# Nanobody edits against a heavy metal transporter

An arginine projects from one helix of this heavy metal transporter, marking the edge of a patch of small hydrophobic side chains ringed by charges. The target sequence below may represent a single domain of the protein.

Target: MVVLDVSGIGCGSCVGKITRAIQALDDNATVSVDRSTGKVSVESSENAEQLRKAVEAVGFPSKISH

Starting nanobody: QVQLVESGGGLVQAGGSLRLSCAASGRTFRIILMGWFRQAPGKEREFVAVVYGNIDATDYAHSVKGRFTISRDNAKNTVYLQMNSLKPEDTAVYYCAVLLLEGGRVTETYWGQGTQVTVSS

In silico complex, binder last:
Amino acid sequence: MVVLDVSGIGCGSCVGKITRAIQALDDNATVSVDRSTGKVSVESSENAEQLRKAVEAVGFPSKISH
Amino acid sequence: QVQLVESGGGLVQAGGSLRLSCAASGRTFRIILMGWFRQAPGKEREFVAVVYGNIDATDYAHSVKGRFTISRDNAKNTVYLQMNSLKPEDTAVYYCAVLLLEGGRVTETYWGQGTQVTVSS
């Protein structure tokens, strides 16, 4: 499981956009977004850096949480 | 290296329409997503619309829903933004953004040079 720290999750549509960006990379991915903490949890075959790039590409700067 | 060619910007009266294009070319790649951002003077760059490469889905900023339509021509690796019912608030530089797989790895986001859209009242 990969956890991303994502900035700027302020709206409900942000959840859908983040989820779809990750699923565009891995359509079998499971995504959970916690809007209150900005944590995005991902179960995927893709590594953390690739997932981070997908989320950043739709306008959400993020860091890999360790 | 991937090249992005943007076109379609210009000056239009409020209520008018414009269509933006962004074509990606270069080495063999698979597009993960293509989309548009915009930046008005004195504002941060903001998301406008995106289409996803491997799923049948699009997303729009709230401010453009119902007026803008994003579409993609997979044969040409080209994304289009049809902008209808334009308002002065839509005045900005519009940037194409593309995320790719090359050799099975996700690239950095490629950005176009930007095209000016000006909507007069």

Numbering runs sequentially along each chain and follows no antibody scheme. All structures and binding effects described here, however plausible, were computed rather than measured.

At the start, the binder's CDR2 lay against that arginine, target R20, and the nearby A21 and A24. CDR3 covered a second helix around target K53 and A57, while CDR1 and the framework added hydrophobic contacts. Each mutant was made from, and compared with, the best design so far, called the template.

## 1. N to S at position 54

Binder N54, in CDR2, hydrogen-bonded to the backbone of target Q23 and A24 and rested against A24. When it came to serine, predicted binding stayed about where it was. S54 kept only the bond to A24, suggesting that the other contacts mattered little. The template was unchanged.

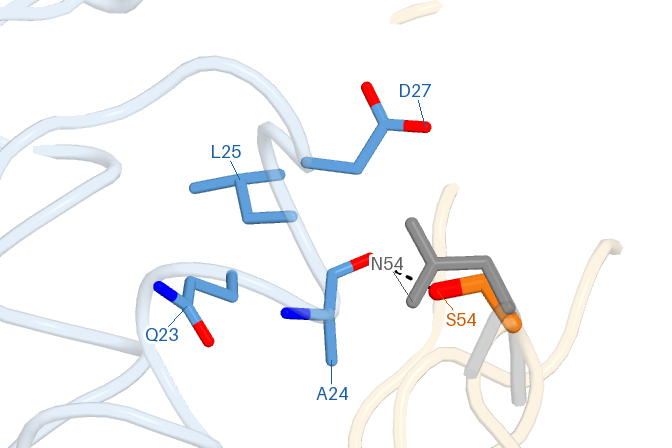
N to S at position 54 near target Q23, A24, L25 and D27, with the old side chain gray, the new one orange and target residues blue. Dashes in these pictures mark polar contacts in a single prediction; a bond that most other predictions lack is treated as absent in the text.

## 2. I to L at position 32

Binder I32, in CDR1, lay against target A24 and L25. With leucine, predicted binding weakened, and the edit was dropped. L32 reached only L25, and binder Y52 also lost A24. Isoleucine branches nearer the backbone, a shape that probably fitted this spot better.

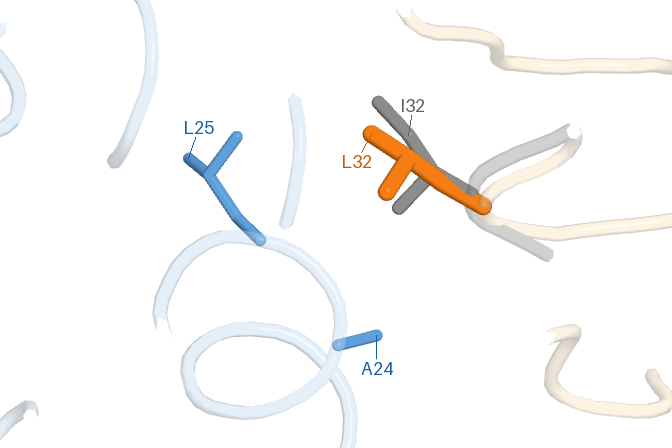
I to L at position 32, beside target A24 and L25.

## 3. L to R at position 101

Binder L101, in CDR3, only grazed target L25 and Q50. Of the template and the arginine mutant, the better predicted binder was the mutant, which became the new template. R101 formed a salt bridge with target E46 and a hydrogen bond to the L25 backbone. Its length and charge apparently reached polar partners that leucine could not use.

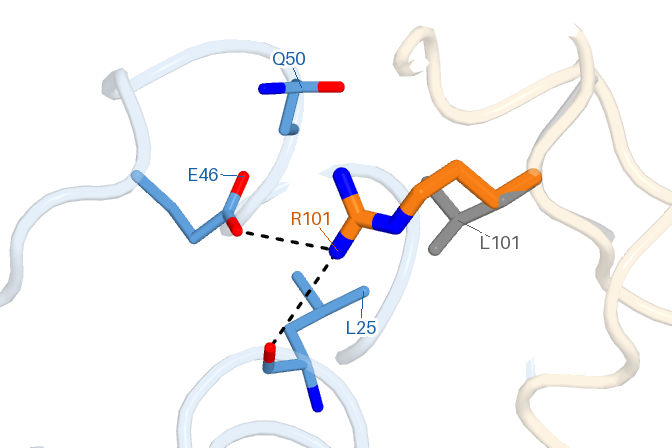
L to R at position 101, with target L25, E46 and Q50.

## 4. L to V at position 99 and G to L at position 104

In CDR3, L99 sat against target K53, A54 and A57, while G104 brushed Q50. For this pair, modelled binding got much worse, and neither edit was kept. V99 retained only A57, and L104 gained nothing. The shorter valine may have left a gap, although losing a flexible glycine could also have hurt.

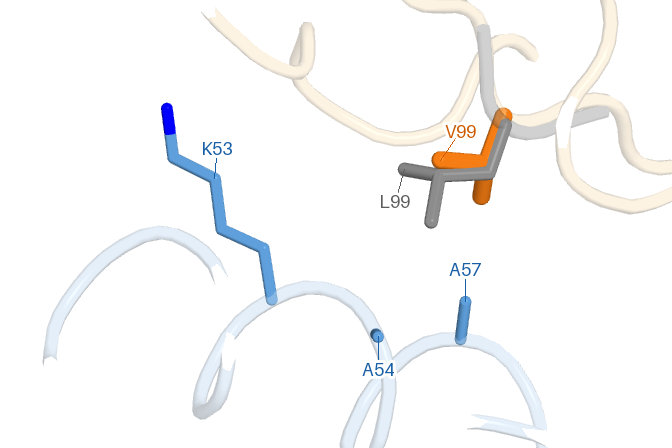
L to V at position 99, facing target K53, A54 and A57.

## 5. R to N at position 101 and G to A at position 104

Binder R101 engaged target E46 and the L25 backbone, and G104 skimmed Q50. With these edits, predicted binding weakened, so the template stood. Neither new residue held a steady contact. Loss of the salt bridge was a likely cause, though the edits were not separated.

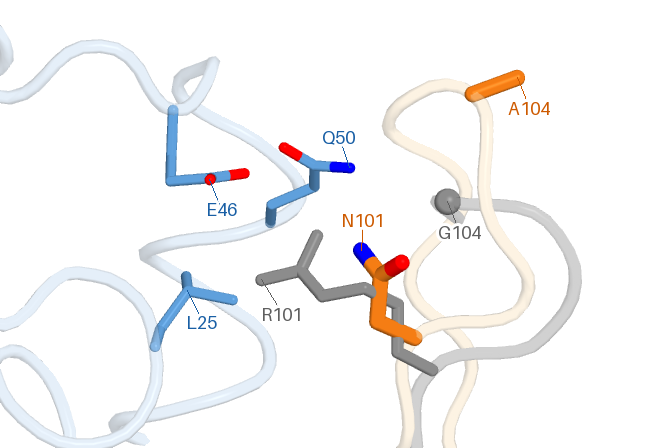
R to N at position 101 and G to A at position 104, near target L25, E46 and Q50.

## 6. Y to M at position 52 and N to V at position 54

In CDR2, Y52 covered target R20, A21 and A24, while N54 touched A24 and bonded to the Q23 backbone. Of the two designs, the template was the far better predicted binder and was retained. M52 missed A24, and V54 made no lasting contact. Since position 54 had tolerated serine, the missing aromatic ring was a plausible cause, though valine may have contributed.

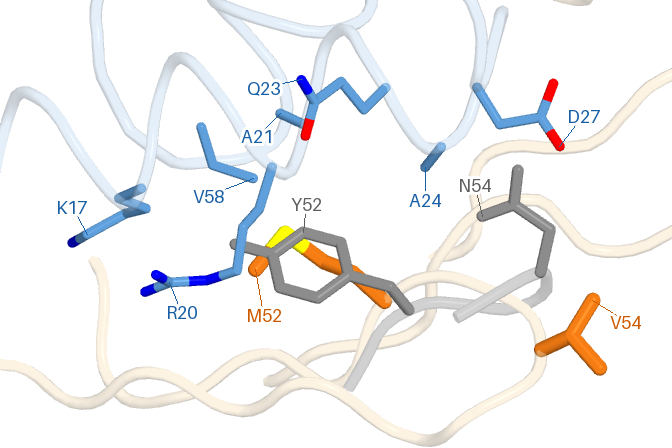
Y to M at position 52 and N to V at position 54, with target residues including R20, A21, Q23 and A24.

## 7. I to D at position 32

Binder I32 still rested on target A24 and L25. When it came to aspartate, computed binding got much worse, and the edit was discarded. D32 touched only L25, and neighbouring L33 lost target A57. Placing a charge against this nonpolar patch probably cost hydration without supplying a partner.

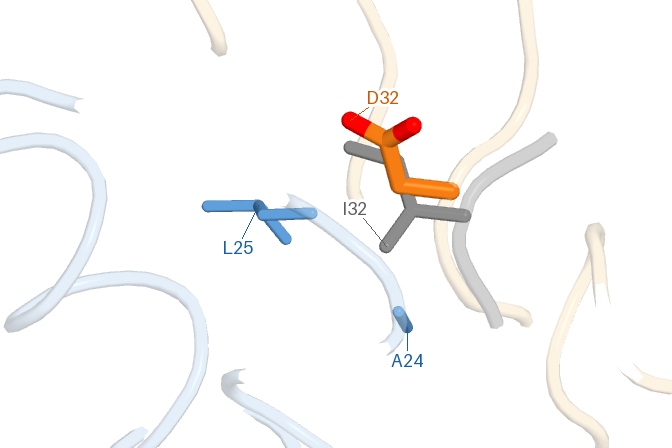
I to D at position 32, beside target A24 and L25.

## 8. L to A at position 100

Binder L100, in CDR3, had no steady target contact. With alanine, predicted binding held roughly steady, and the template stayed. A100 was equally detached, consistent with a side chain outside the interface. Binder R101 lost its bond to the target L25 backbone at no evident cost.

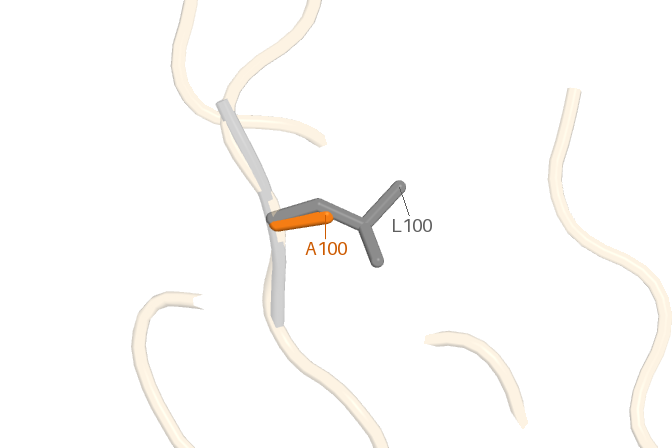
L to A at position 100, with no target residue close enough to be drawn.

## 9. T to N at position 28, N to K at position 54, L to A at position 100 and R to E at position 105

Binder T28 and L100 had no stable contacts, N54 met target Q23 and A24, and R105 lay near the like-charged target K53. Between template and mutant, the better predicted binder was the mutant, and all four edits were carried forward. E105 hydrogen-bonded to target Q50, K54 rested on A24, and N28 and A100 remained detached. Relief of repulsion at position 105 may have helped, but no mutant isolated that edit.

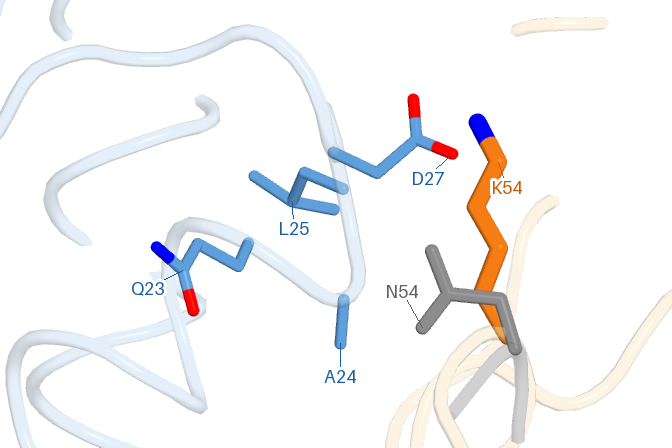
N to K at position 54, near target Q23, A24, L25 and D27.

## 10. L to V at position 33, L to I at position 99, R to F at position 101 and E to W at position 108

Binder L33 touched target A57, and L99 touched A54 and A57. R101 bound target E46 and Q50, while E108 formed salt bridges with R52 and K53 despite nearby E49 and E56. For this set, predicted binding got far worse, and it was rejected. No reliable pose emerged. Removing the salt bridges while reshaping the hydrophobic centre was presumably too disruptive.

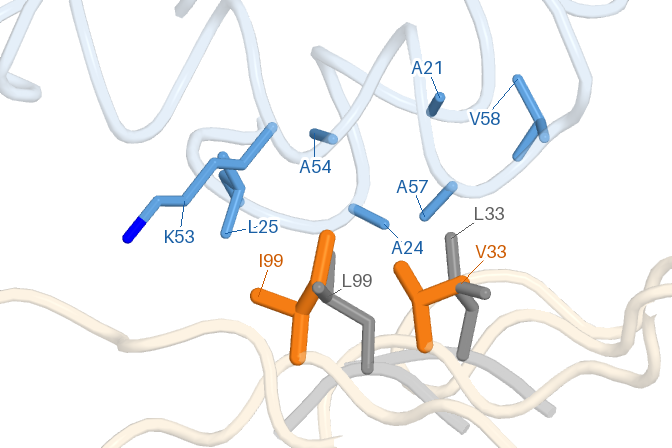
L to I at position 99 and L to V at position 33, with target residues including A54, A57 and V58.

## 11. I to L at position 55

Binder I55, in CDR2, leaned on target R20. With leucine, expected binding held about level, leaving the template in place. L55 extended to Q23 and A24 as well, but this broader contact brought no clear benefit.

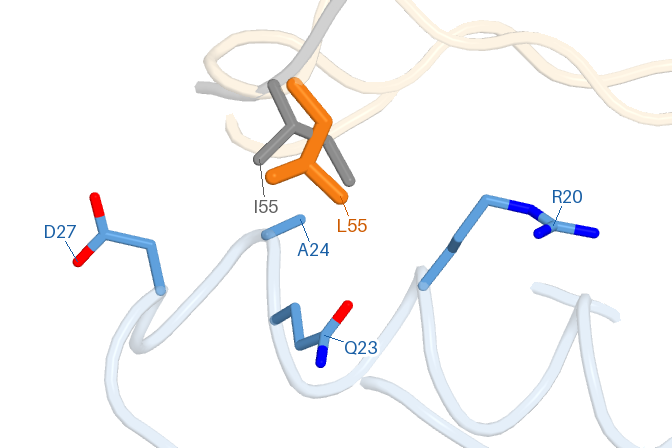
I to L at position 55, near target R20, Q23, A24 and D27.

## 12. V to W at position 50, L to W at position 99, G to N at position 104 and T to V at position 109

Binder L99 lay on target A54 and A57, while V50, G104 and T109 grazed V58, Q50 and A57, respectively. Of the two designs, the template was predicted to bind far better and was kept. Every new residue gained contact, with W99 reaching target L25 and K53. However, binder L33 lost A57, and framework F37 lost V58 and G59. The bulky tryptophans may have propped the surfaces apart.

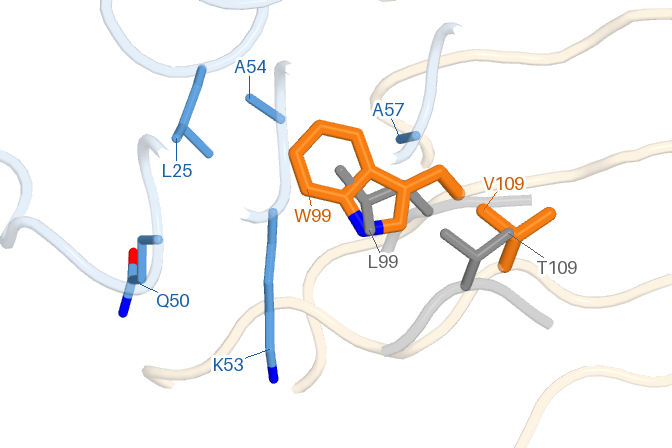
L to W at position 99 and T to V at position 109, with target L25, Q50, K53, A54 and A57.

## 13. L to R at position 33, Y to G at position 52, A to P at position 57 and T to Y at position 107

Binder L33 touched target A57, and Y52 covered R20, A21 and A24. The binder's own A57 and T107 just brushed target R20 and K53, respectively. When it came to this combination, modelled binding got much worse, and the template remained. The mutant could not be placed with confidence. A buried charge, a missing ring or a proline-strained loop could each have been responsible.

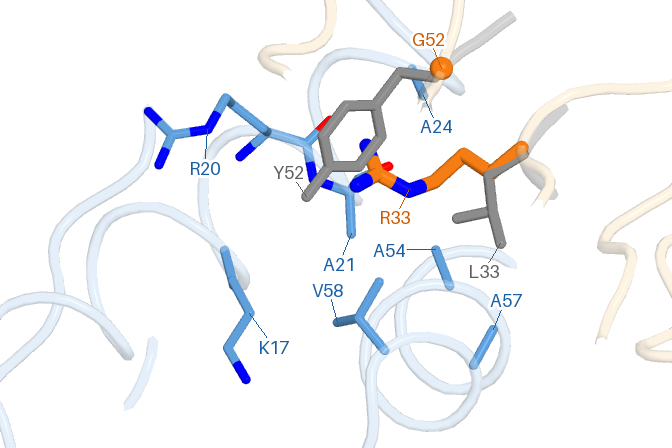
L to R at position 33 and Y to G at position 52, laid onto the earlier design's pose near target R20, A21, A24 and A57.

## 14. L to I at position 33

Binder L33, in CDR1, rested on target A57. With isoleucine, predicted binding held about steady, and the edit was not adopted. I33 met A21 and V58 instead, apparently an even exchange of hydrophobic partners.

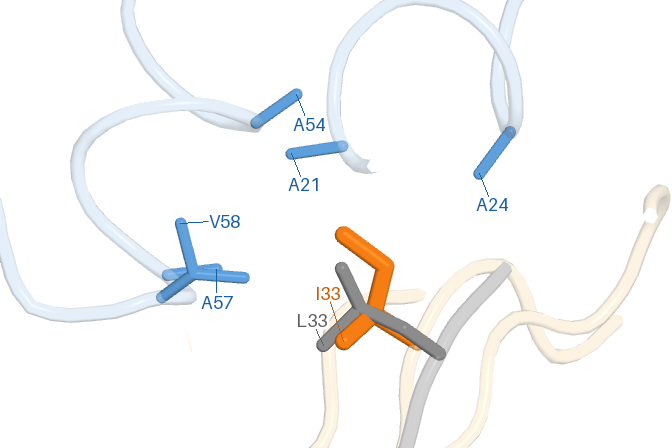
L to I at position 33, among target A21, A24, A54, A57 and V58.

## 15. L to I at position 33 and I to L at position 55

Binder L33 contacted target A57, and I55 contacted R20. Neither template nor mutant was clearly the better predicted binder, so the template stayed. I33 met target A21, A24 and V58, and L55 spanned R20, Q23 and A24. These conservative edits appeared as neutral together as apart.

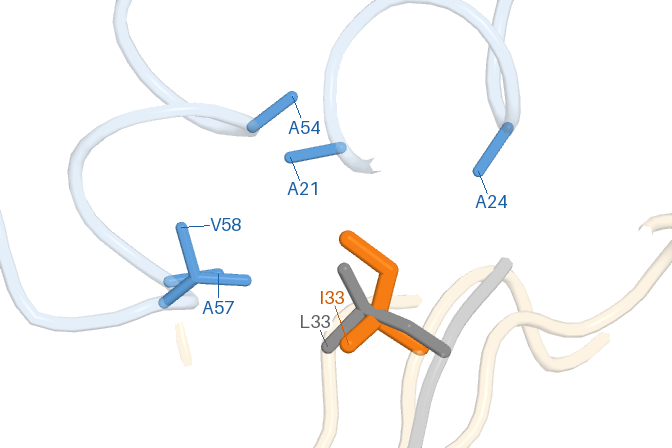
L to I at position 33 in the double mutant, with target A21, A24, A54, A57 and V58.

## 16. G to I at position 53 and I to L at position 55

In CDR2, G53 had no steady contact, and I55 lay against target R20. For this pair, predicted binding got better, and the mutant became the template. L55 again added Q23 and A24, and binder Y52 gained a hydrogen bond to the target K17 backbone. Because leucine alone had been neutral, the gain seemed to require I53. That residue made no steady contact itself, but may have stiffened the loop.

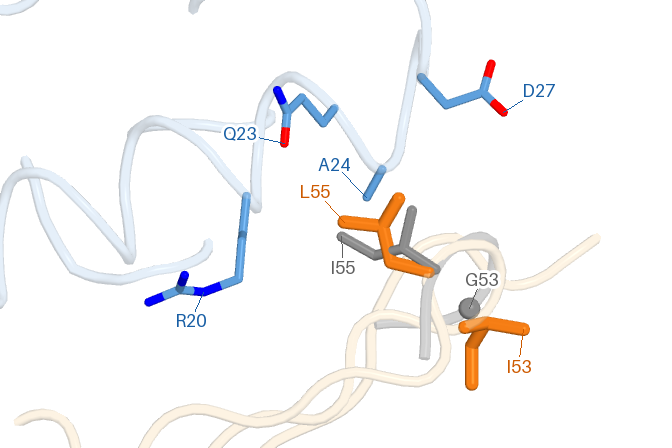
I to L at position 55 and G to I at position 53, near target R20, Q23, A24 and D27.

## 17. I to M at position 32, R to L at position 101, T to S at position 107 and T to G at position 109

Binder I32 touched target A24 and L25, R101 bound E46 and Q50, and T107 and T109 skimmed K53 and A57, respectively. With these edits, predicted binding weakened sharply, and they were dropped. S107 gained a backbone hydrogen bond to target K53, but M32 missed A24, L101 and G109 held no contact, and binder E108 lost its salt bridge to R52. The losses at positions 32 and 101 echoed earlier mutants and probably contributed.

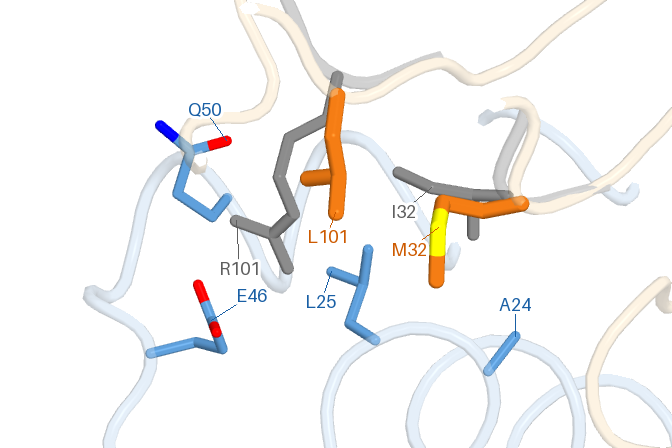
I to M at position 32 and R to L at position 101, with target A24, L25, E46 and Q50.

## The best design and what the target favored

Mutant 16 was the best overall, with a confidently modelled interface and far better predicted binding than the start. It carried N28, I53, K54, L55, A100, R101 and E105.

Final nanobody: QVQLVESGGGLVQAGGSLRLSCAASGRNFRIILMGWFRQAPGKEREFVAVVYIKLDATDYAHSVKGRFTISRDNAKNTVYLQMNSLKPEDTAVYYCAVLAREGGEVTETYWGQGTQVTVSS

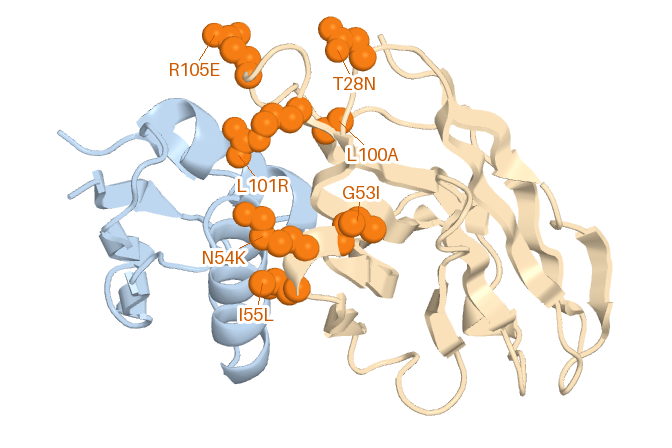
The final complex, with the target pale blue, the binder pale orange and side chains that differ from the start as orange spheres.

The predictions favored a closely fitted hydrophobic centre. Isoleucine suited binder position 32, against target A24 and L25, and either leucine or isoleucine served at positions 33 and 55. Binder Y52, over target R20, A21 and A24, and L99, over A54 and A57, appeared worth keeping, although both were only replaced alongside other edits. Framework F37 and F47 and CDR3 V106 completed the packing but were never varied.

At the rim, the predictions favored complementary charge, most clearly arginine at binder position 101 facing target E46. Binder D59 paired with target R20 and E108 with R52 and K53, while the best design also carried a polar acid at position 105 and isoleucine at 53. Positions 54 and 100 tolerated smaller side chains. The changes to avoid, on these predictions, were a charge in the hydrophobic centre, oversized or shortened side chains there, and removal of the surrounding salt bridges.